A binder to the C-terminal domain of Arabidopsis thaliana glutathione S-transferase U12 has to cover a largely nonpolar, helical surface where glycines and alanines lie among bulky aromatic rings, while also accommodating scattered charges. Here a 74-residue minibinder approached that surface with two helices. All structures and effects on binding were computed, not measured.

Target sequence: LPSERAFARFWAHFVDGKLFESIDAVAGAKDDAARMTLAGNLMENLAALEEAFQKSSKGGDFFGGGNIGFVDITVGAIVGPISVIEAFSGVKFLRPDTTPGLIQWAEKFRAHEAVKPYMPTVAEFIEFAKKKF

Starting binder sequence: SELTEEEIERLEARARDLVARHTAFLKSALDDIRRRYEEDGIEADEEAFDARRDWIEGKAARKFLALFDKIIAN

Co-folded model of the target and the binder:
């Protein structure tokens, strides 16, 4: 439990800081060259998270192993944001070659409860916004 | 083409709805974890759960909403 608390605290800070900041930076990039540089930074942060997932999941579907745990909720806060920034930028951040664990994790996390109702709304928003670009 | 004021208002409303649904999902998942702790006889750290719920409803939701603001502006 103490090691679980320390792990959760570290990754909560990482999500709230580096992850959210790097997602926000991609959205705010002024041109394609800047966006690709910032996208690389986000990919590095996701690679760090992938390594954490591989170590903490121990072959299970979640950071908590066989069941959703405290860390999964914290990381889950970026599932929506990542989906949005992928659609906006045209860049895939969860990728089979670099983040295979996070891809499968996100699928299981999204399937855990009523994720379906918000996914069509994301698609509708992105489609409308793309008319601008 | 540029977005009209009506289109912007619609996008903002949809962003708020999406963030609210995403937030509700996270809260539901957190409640499930608390329930499992009780079933397994694990004493829940109530302060940690309350802080995480507050973070989900507050800071995390605001950051997600701010992402949409940047996309609309760009």
């Amino acid at each position: 439990l103490p090691s679980e608390r320390a792990f959760a605290r570290f990754w909560a800070h990482f999500v709230d800081g580096k992850l959210f900041e790097s997602i926000d930076a991609v959205a705010g990039a002024k041109d394609d060259a800047a966006r690709m540089t910032l996208a690389g930074n986000l990919m590095e942060n996701l690679a760090a998270l992938e390594e954490a997932f591989q170590k903490s999941s121990k072959g299970g579907d979640f950071f908590g192993g066989g069941n959703i745990g405290f860390v999964d909720i914290t990381v889950g806060a970026i599932v929506g944001p990542i989906s949005v920034i992928e659609a906006f930028s045209g860049v895939k951040f969860l990728r089979p070659d670099t983040t295979p664990g996070l891809i499968q994790w996100a699928e299981k996390f999204r399937a855990h409860e009523a994720v379906k109702p918000y996914m069509p709304t994301v698609a509708e928003f992105i489609e409308f916004a793309k008319k601008k670009f | 083409s540029e977005l009209t004021e009506e289109e912007i208002e619609r996008l903002e409303a949809r962003a708020r709805d999406l963030v609210a649904r995403h937030t509700a999902f996270l809260k539901s998942a957190l409640d499930d974890i608390r329930r499992r702790y009780e079933e397994d006889g694990i004493e829940a750290d109530e302060e940690a759960f309350d802080a995480r719920r507050d973070w989900i409803e507050g800071k995390a939701a605001r950051k997600f909403l701010a992402l949409f603001d940047k996309i609309i502006a760009n």

Each variant was made from the baseline, meaning the best design up to that point.

The first variant was R14Y/H22I/I33K/I72M. On binder helix 1, Arg14 had formed a salt bridge with target Glu124, His22 had hydrogen-bonded to the backbone of target Gly80, and Ile33 had rested on target Ile68, Gly69 and Ile73. On helix 2, Ile72 had contacted target Phe125 and Lys132. The calculation strongly disfavored the combination. The binder shifted, the salt bridge and hydrogen bond disappeared, and its Met72 found no lasting partner. These losses, or a lysine beside nonpolar target Phe70, could have been responsible.

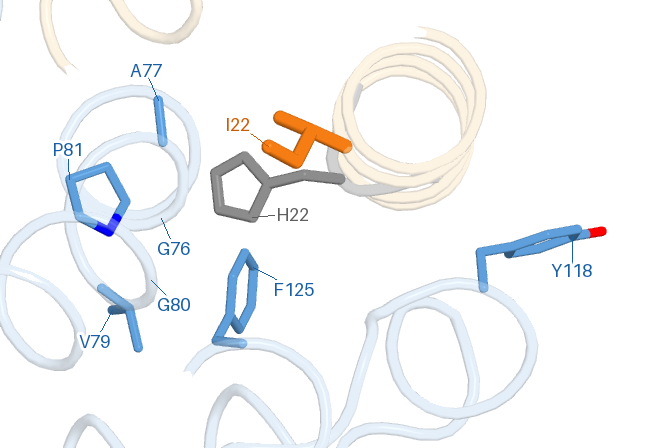
H22I near target Gly80, Tyr118 and Phe125, with the old side chain gray, the new one orange and target residues blue. Throughout, dashed lines are the polar contacts of just the one model drawn; the description keeps to bonds found in a majority of the models.

In L18W/R21K/A29W/L67I, the replaced residues had touched, respectively, target Thr121 and Val122; the Pro117 backbone; Ile73; and Ile23, Pro81 and Val84. Binding was predicted to weaken greatly. The binder could not be placed reliably, so crowding by the two tryptophans was only a possible explanation.

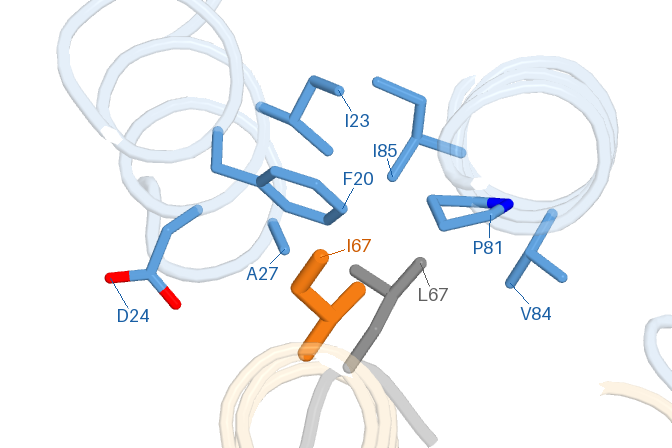
L67I among target Ile23, Pro81 and Val84.

D17A/I33L/R62E/K70R changed two binder residues without stable target contacts, Asp17 and Arg62, along with Ile33, beside target Ile68 and Ile73, and Lys70, paired with target Asp24. This variant was strongly favored by the calculation and became the baseline. Binder Leu33 exchanged target Ile68 for Phe70, while binder Arg70 kept the salt bridge and also reached target Gly28. Elsewhere, binder Arg21 paired with target Glu124. Alanine and leucine suit helices better than aspartate and isoleucine, which may have helped, but no mutation could be credited individually.

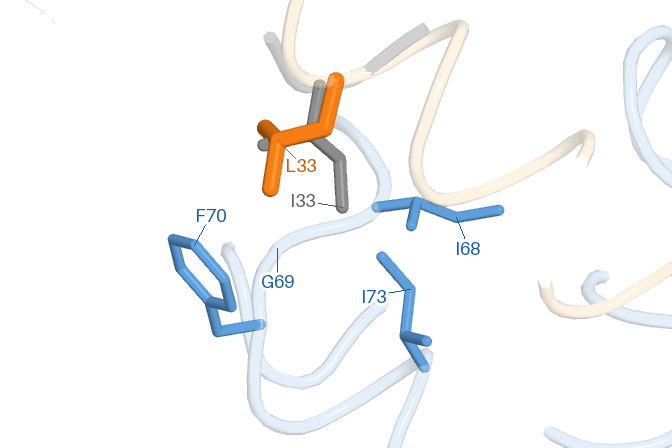
I33L beside target Ile68, Gly69, Phe70 and Ile73.

Y37R replaced a helix 1 tyrosine that only grazed target Phe70. Predicted binding was essentially unchanged, and the mutation was not kept. The arginine lay against Phe70, but hydrogen bonds changed elsewhere, and the closer contact apparently brought no net benefit.

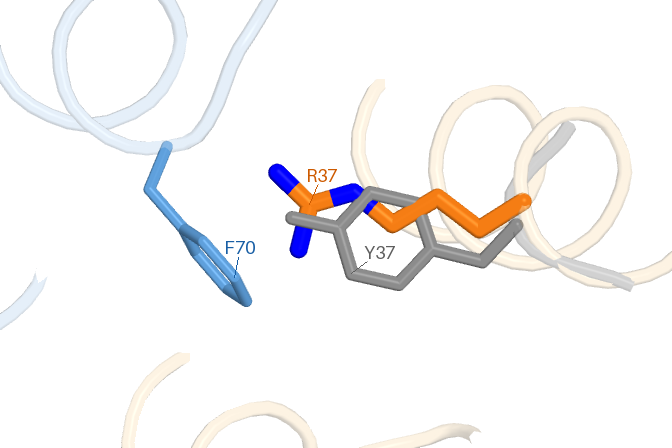
Y37R next to target Phe70.

F25A removed a helix 1 ring that had contacted target Phe109, Val115, Tyr118, Met119 and Pro120. It was predicted to strengthen binding and was carried into the baseline. Alanine still touched Val115, Tyr118 and Met119, while binder Leu26 now reached target Phe109 and binder Ala29 reached target Ile68. The smaller side chain probably let the helix settle better, suggesting that a residue can touch many neighbors and still be too large.

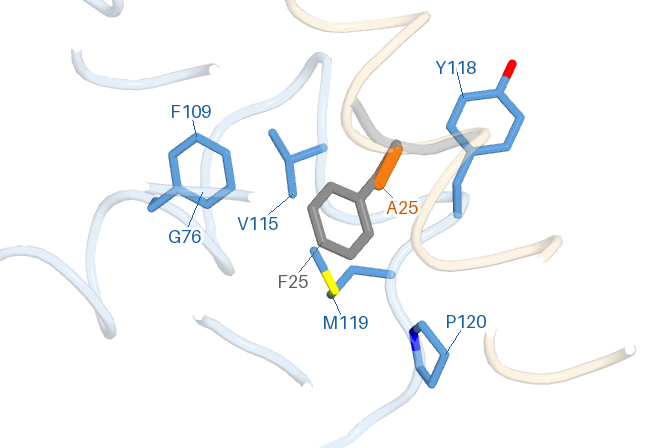
F25A facing target Phe109, Val115, Tyr118 and Met119.

The neighboring mutation L26K replaced the leucine lying against target Gly76, Ala77 and Phe109. The calculation was indifferent, so leucine stayed. Lysine retained Gly76 and Ala77, its methylene chain presumably standing in for part of the leucine.

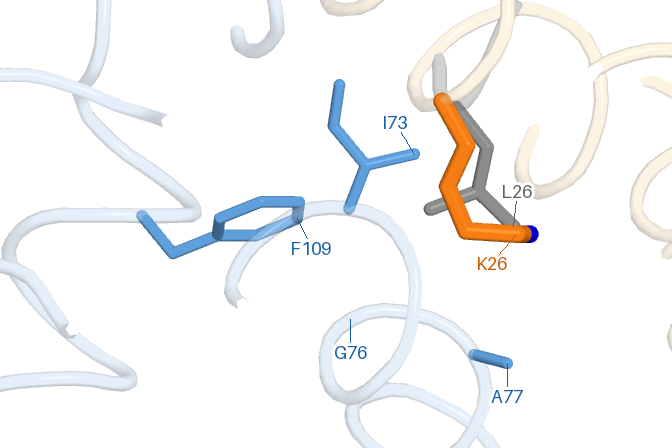
L26K near target Gly76, Ala77 and Phe109.

L18G/A25G/L30K/N74D altered three helix 1 residues and the binder's C terminus. Leu18 had contacted target Pro120, Phe125 and Phe128, Ala25 the patch around target Tyr118, and Leu30 target Phe70 and Ile73; Asn74 had only skimmed target Ala27 and Phe88. A large loss of binding was predicted, with no dependable model of the complex. The glycines may have loosened the helix, and the lysine introduced charge at a nonpolar contact.

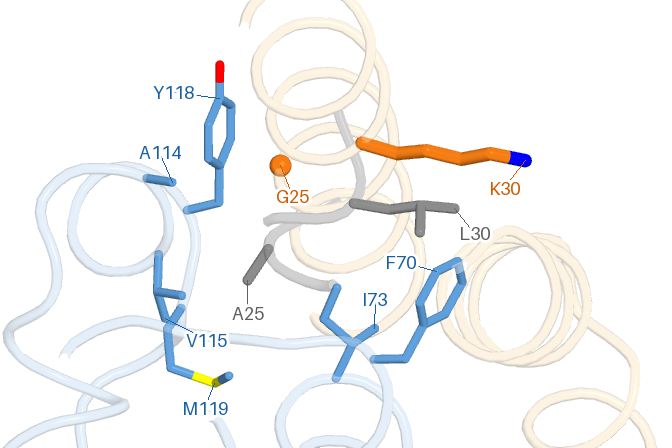
A25G and L30K, laid onto the earlier design's pose, near target Phe70, Ile73 and Tyr118.

Before H22W/D32W/L33M/F68M, binder His22 had bonded to target Gly80, and binder Asp32 had sat near the like-charged target Glu113. Binder Leu33 had covered target Phe70 and Ile73, and binder Phe68 target Val84, Phe125 and Phe128. The set was neither favored nor disfavored, and the baseline stood. Trp22 hydrogen-bonded to the target's Ala77 backbone, Trp32 bonded to target Glu113, and Met33 preserved the leucine's contacts, but Met68 lost target Phe125. Gains and losses may have cancelled.

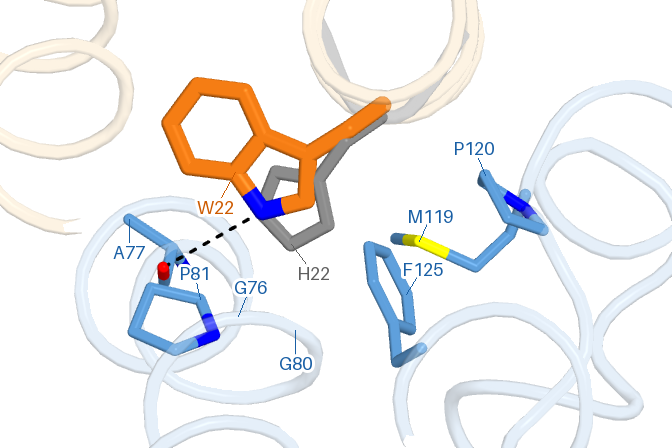
H22W among target Ala77, Gly80, Met119 and Phe125.

R21L/D32N/D45G/K59P replaced four charged binder residues. Arg21 and Asp45 had formed salt bridges with target Glu124 and Arg5, Asp32 had touched target Ala114, and Lys59 had brushed target Asp16. The variant was heavily disfavored by the calculation. None of the new residues held a stable contact. Proline may have distorted helix 2, although its effect could not be separated from the others.

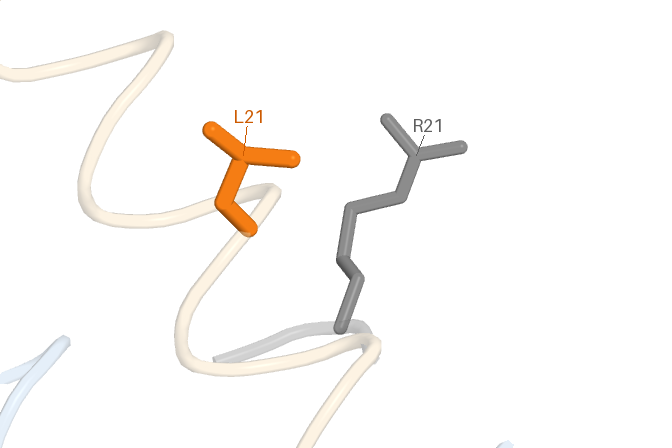
R21L, with the old binder laid onto the new pose and no target residue close enough to draw.

L30I/L33Y/L67M/F68W involved two binder leucines on target Phe70 and Ile73, and two helix 2 residues that shared target Val84. Together the mutations were predicted to weaken binding. Binder Ile30 lost target Phe70 and binder Trp68 lost target Phe125, while the other two kept their partners. Binder Ala29 also lost its contacts, suggesting that the new shapes seated helix 1 less well despite remaining largely hydrophobic.

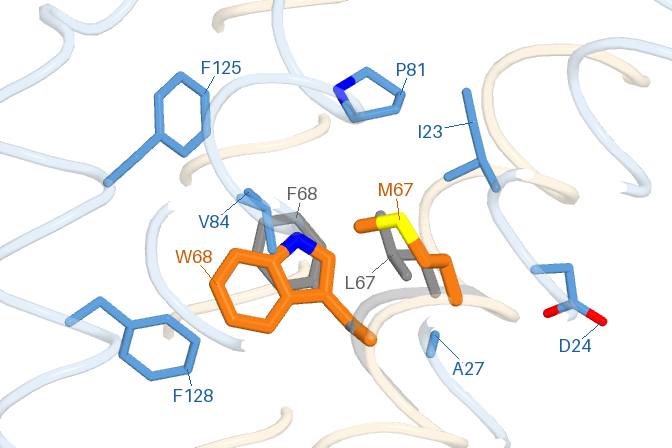
L67M and F68W near target Pro81, Val84, Phe125 and Phe128.

In H22Q/R52Q/K59G/I72L, binder His22 and Arg52 had hydrogen-bonded to target Gly80 and Thr74, respectively. Lys59 had been marginally in contact with target Asp16, and Ile72 had leaned on target Phe128. Predicted binding hardly moved, and nothing was carried forward. The glutamines preserved both hydrogen bonds and leucine kept Phe128, which probably explained the tolerance. The salt bridge from binder Asp45 disappeared without an evident net cost.

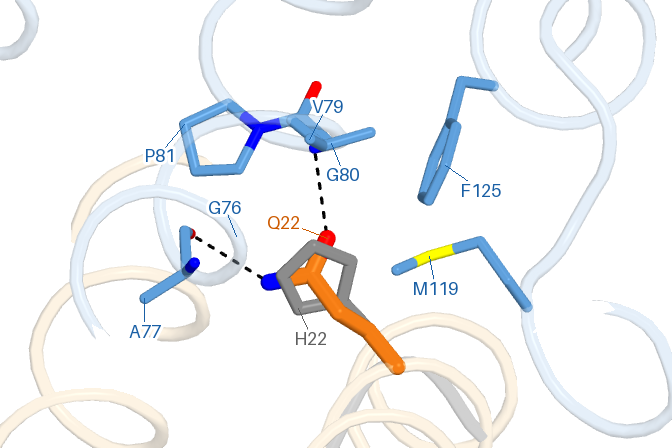
H22Q beside target Ala77, Gly80 and Met119.

R36K changed a helix 1 arginine that had touched target Asn67 and bonded to the backbone of target Ile68. The calculation showed no real preference, so arginine remained. Lysine gave up both contacts and only grazed target His112, implying that they had contributed little.

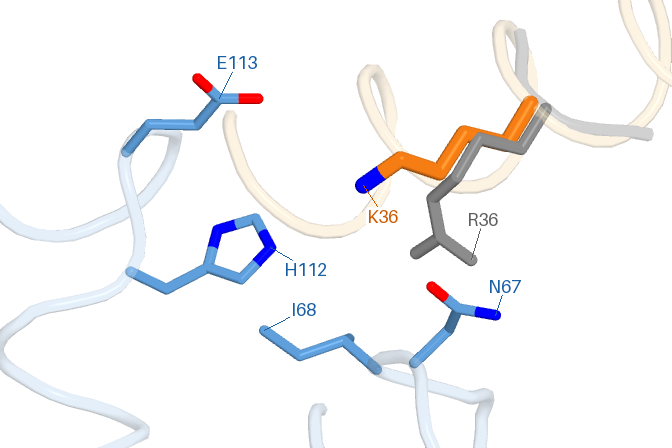
R36K near target Asn67, Ile68 and His112.

R52V shortened the helix 2 residue that lay on target Phe70 and bonded to target Thr74. It left predicted binding about level and was not adopted. Valine kept the Phe70 contact without the hydrogen bond, and binder Lys59 paired with target Asp16. The bond to Thr74 thus seemed dispensable.

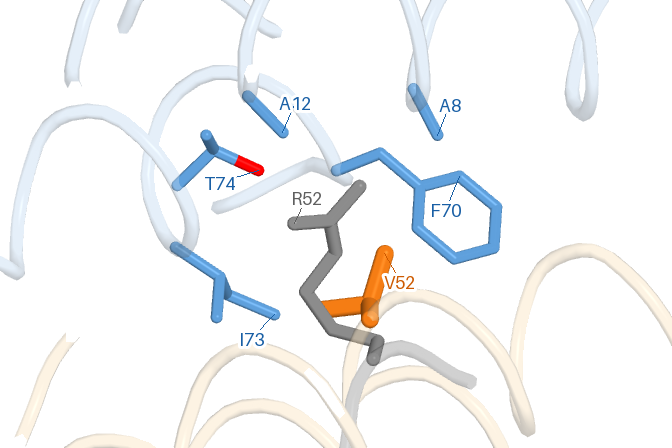
R52V facing target Phe70, Ile73 and Thr74.

R21L/H22Y/R52L/W55R replaced the binder's partners for target Glu124, Gly80 and Thr74, plus a tryptophan spanning target Val15, Asp16, Thr74 and Ala77. The calculation rated it about equal to the baseline, which was retained. Binder Leu21 lost the salt bridge but kept target Pro120, and Tyr22 bonded to the target backbone at Gly76, Val79 and Gly80. Binder Leu52 added target Ile73, and Arg55 paired with target Asp16. These interactions may have offset the missing tryptophan ring.

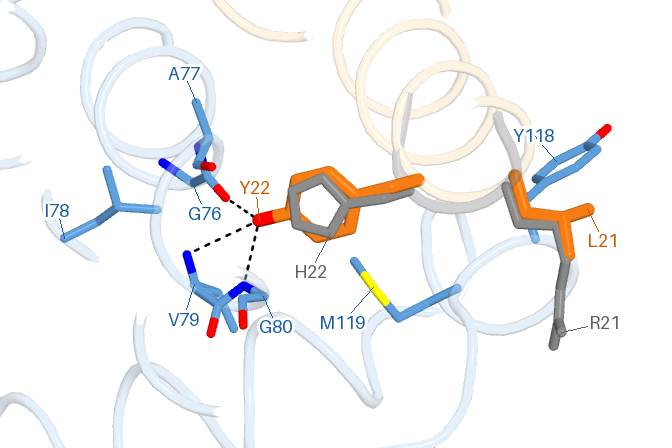
H22Y and R21L with target Gly76, Val79, Gly80 and Met119.

L33F/F49I/R52I/K63I changed three binder residues surrounding target Phe70, and a lysine that had touched target Phe20 and the Asp16 backbone. It was predicted to weaken binding sharply. Binder Ile49 no longer reached the target, Ile63 could not make the lysine's hydrogen bond, and binder Phe64 and Phe68 both lost target Val84. Disturbed packing around Phe70 was a plausible contributor, though no single cause was isolated.

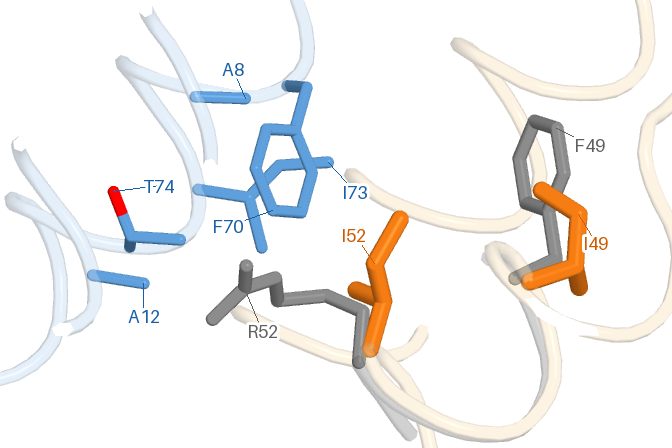
R52I and F49I near target Phe70, Ile73 and Thr74.

For E7N/A24G/R52N/F64A, the original residues had contacted, in order, target Phe133 (faintly); Tyr118; Phe70 and Thr74; and Gly80, Pro81, Val84 and Phe125. No appreciable change in binding was predicted, and the baseline held. Binder Gly24 and Ala64 made only glancing contacts, Asn52 kept target Phe70, and binder Asn7 and Arg10 settled against target Phe133. The contacts did not readily explain why losing so large a ring was tolerated.

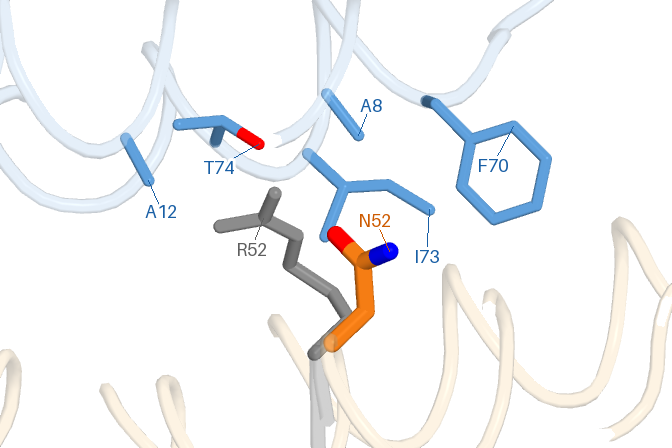
R52N beside target Phe70 and Thr74.

L30P/L33D/A48S/N74L replaced the binder leucines covering target Phe70 and Ile73, an alanine just within reach of Phe70, and the terminal asparagine near target Ala27 and Phe88. The calculation disfavored it by a wide margin and yielded no trustworthy placement. A proline within helix 1 and a carboxylate facing a nonpolar patch were the likeliest liabilities.

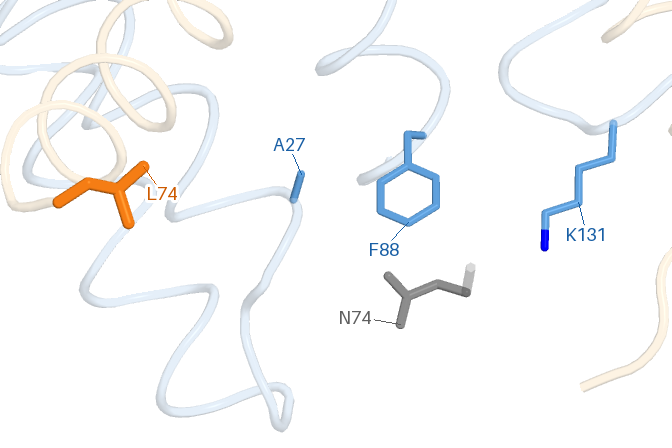
N74L, laid onto the earlier design's pose, near target Ala27, Phe88 and Lys131.

In L11H/R52L/F68Q/N74M, binder Leu11 had touched target Phe128 and Phe133, Arg52 target Phe70 and Thr74, and Phe68 target Val84, Phe125 and Phe128; Asn74 had scarcely engaged the target. Predicted binding was comparable to the baseline's, and the mutations were left out. Binder His11 moved to target Lys131 and Gln68 kept only target Phe128. Added packing by Leu52 on target Ile73 and by Met74 on target Ala27, Gly28 and Phe88 may have compensated.

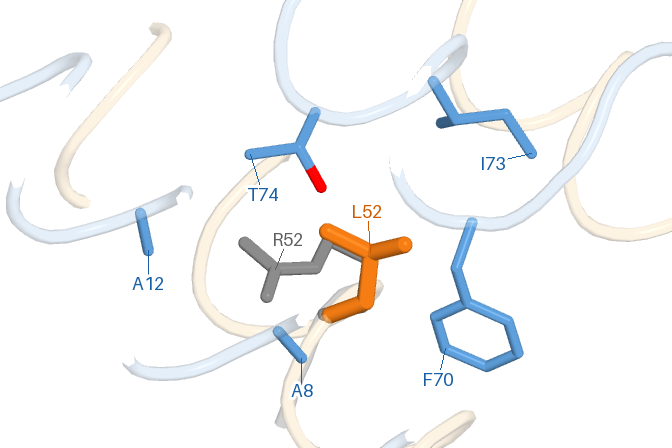
R52L against target Phe70, Ile73 and Thr74.

The best design overall carried D17A/F25A/I33L/R62E/K70R and was predicted to bind far more strongly than the starting binder.

Its sequence: SELTEEEIERLEARARALVARHTAALKSALDDLRRRYEEDGIEADEEAFDARRDWIEGKAAEKFLALFDRIIAN

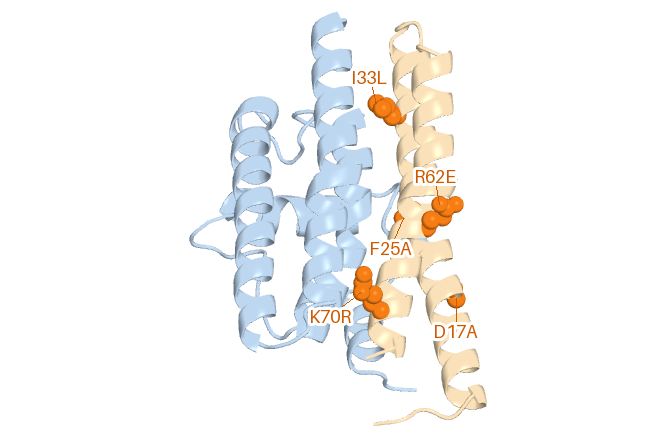
The whole final complex, with the target pale blue, the binder pale orange and side chains that differ from the start as orange spheres.

Taken together, the predictions favored intact helices with well-fitted nonpolar side chains around target Phe70 and Ile73, supplied by binder Leu30, Leu33 and Phe49. Every variant that changed Leu30 or Phe49 was disfavored, as was every one with a charged or aromatic residue at position 33, although all carried other mutations; methionine at 33 was tolerated. The clearest individual preference was for alanine over phenylalanine at binder position 25, facing target Val115, Tyr118 and Met119. Along helix 2, the favored design placed Lys63 at the target's Asp16 backbone, Leu67 on target Ile23, Pro81 and Val84, and Arg70 in a salt bridge with target Asp24.

The calculation was more permissive elsewhere. Binder position 22 accepted histidine, glutamine, tyrosine or tryptophan, all able to donate a hydrogen bond to the target backbone around Ala77 and Gly80, and position 52 accepted both polar and aliphatic residues. On the evidence of combined mutations, the predictions argued against proline within either helix, several glycines or bulky additions together on the contact face of helix 1, and charge at positions 30 and 33.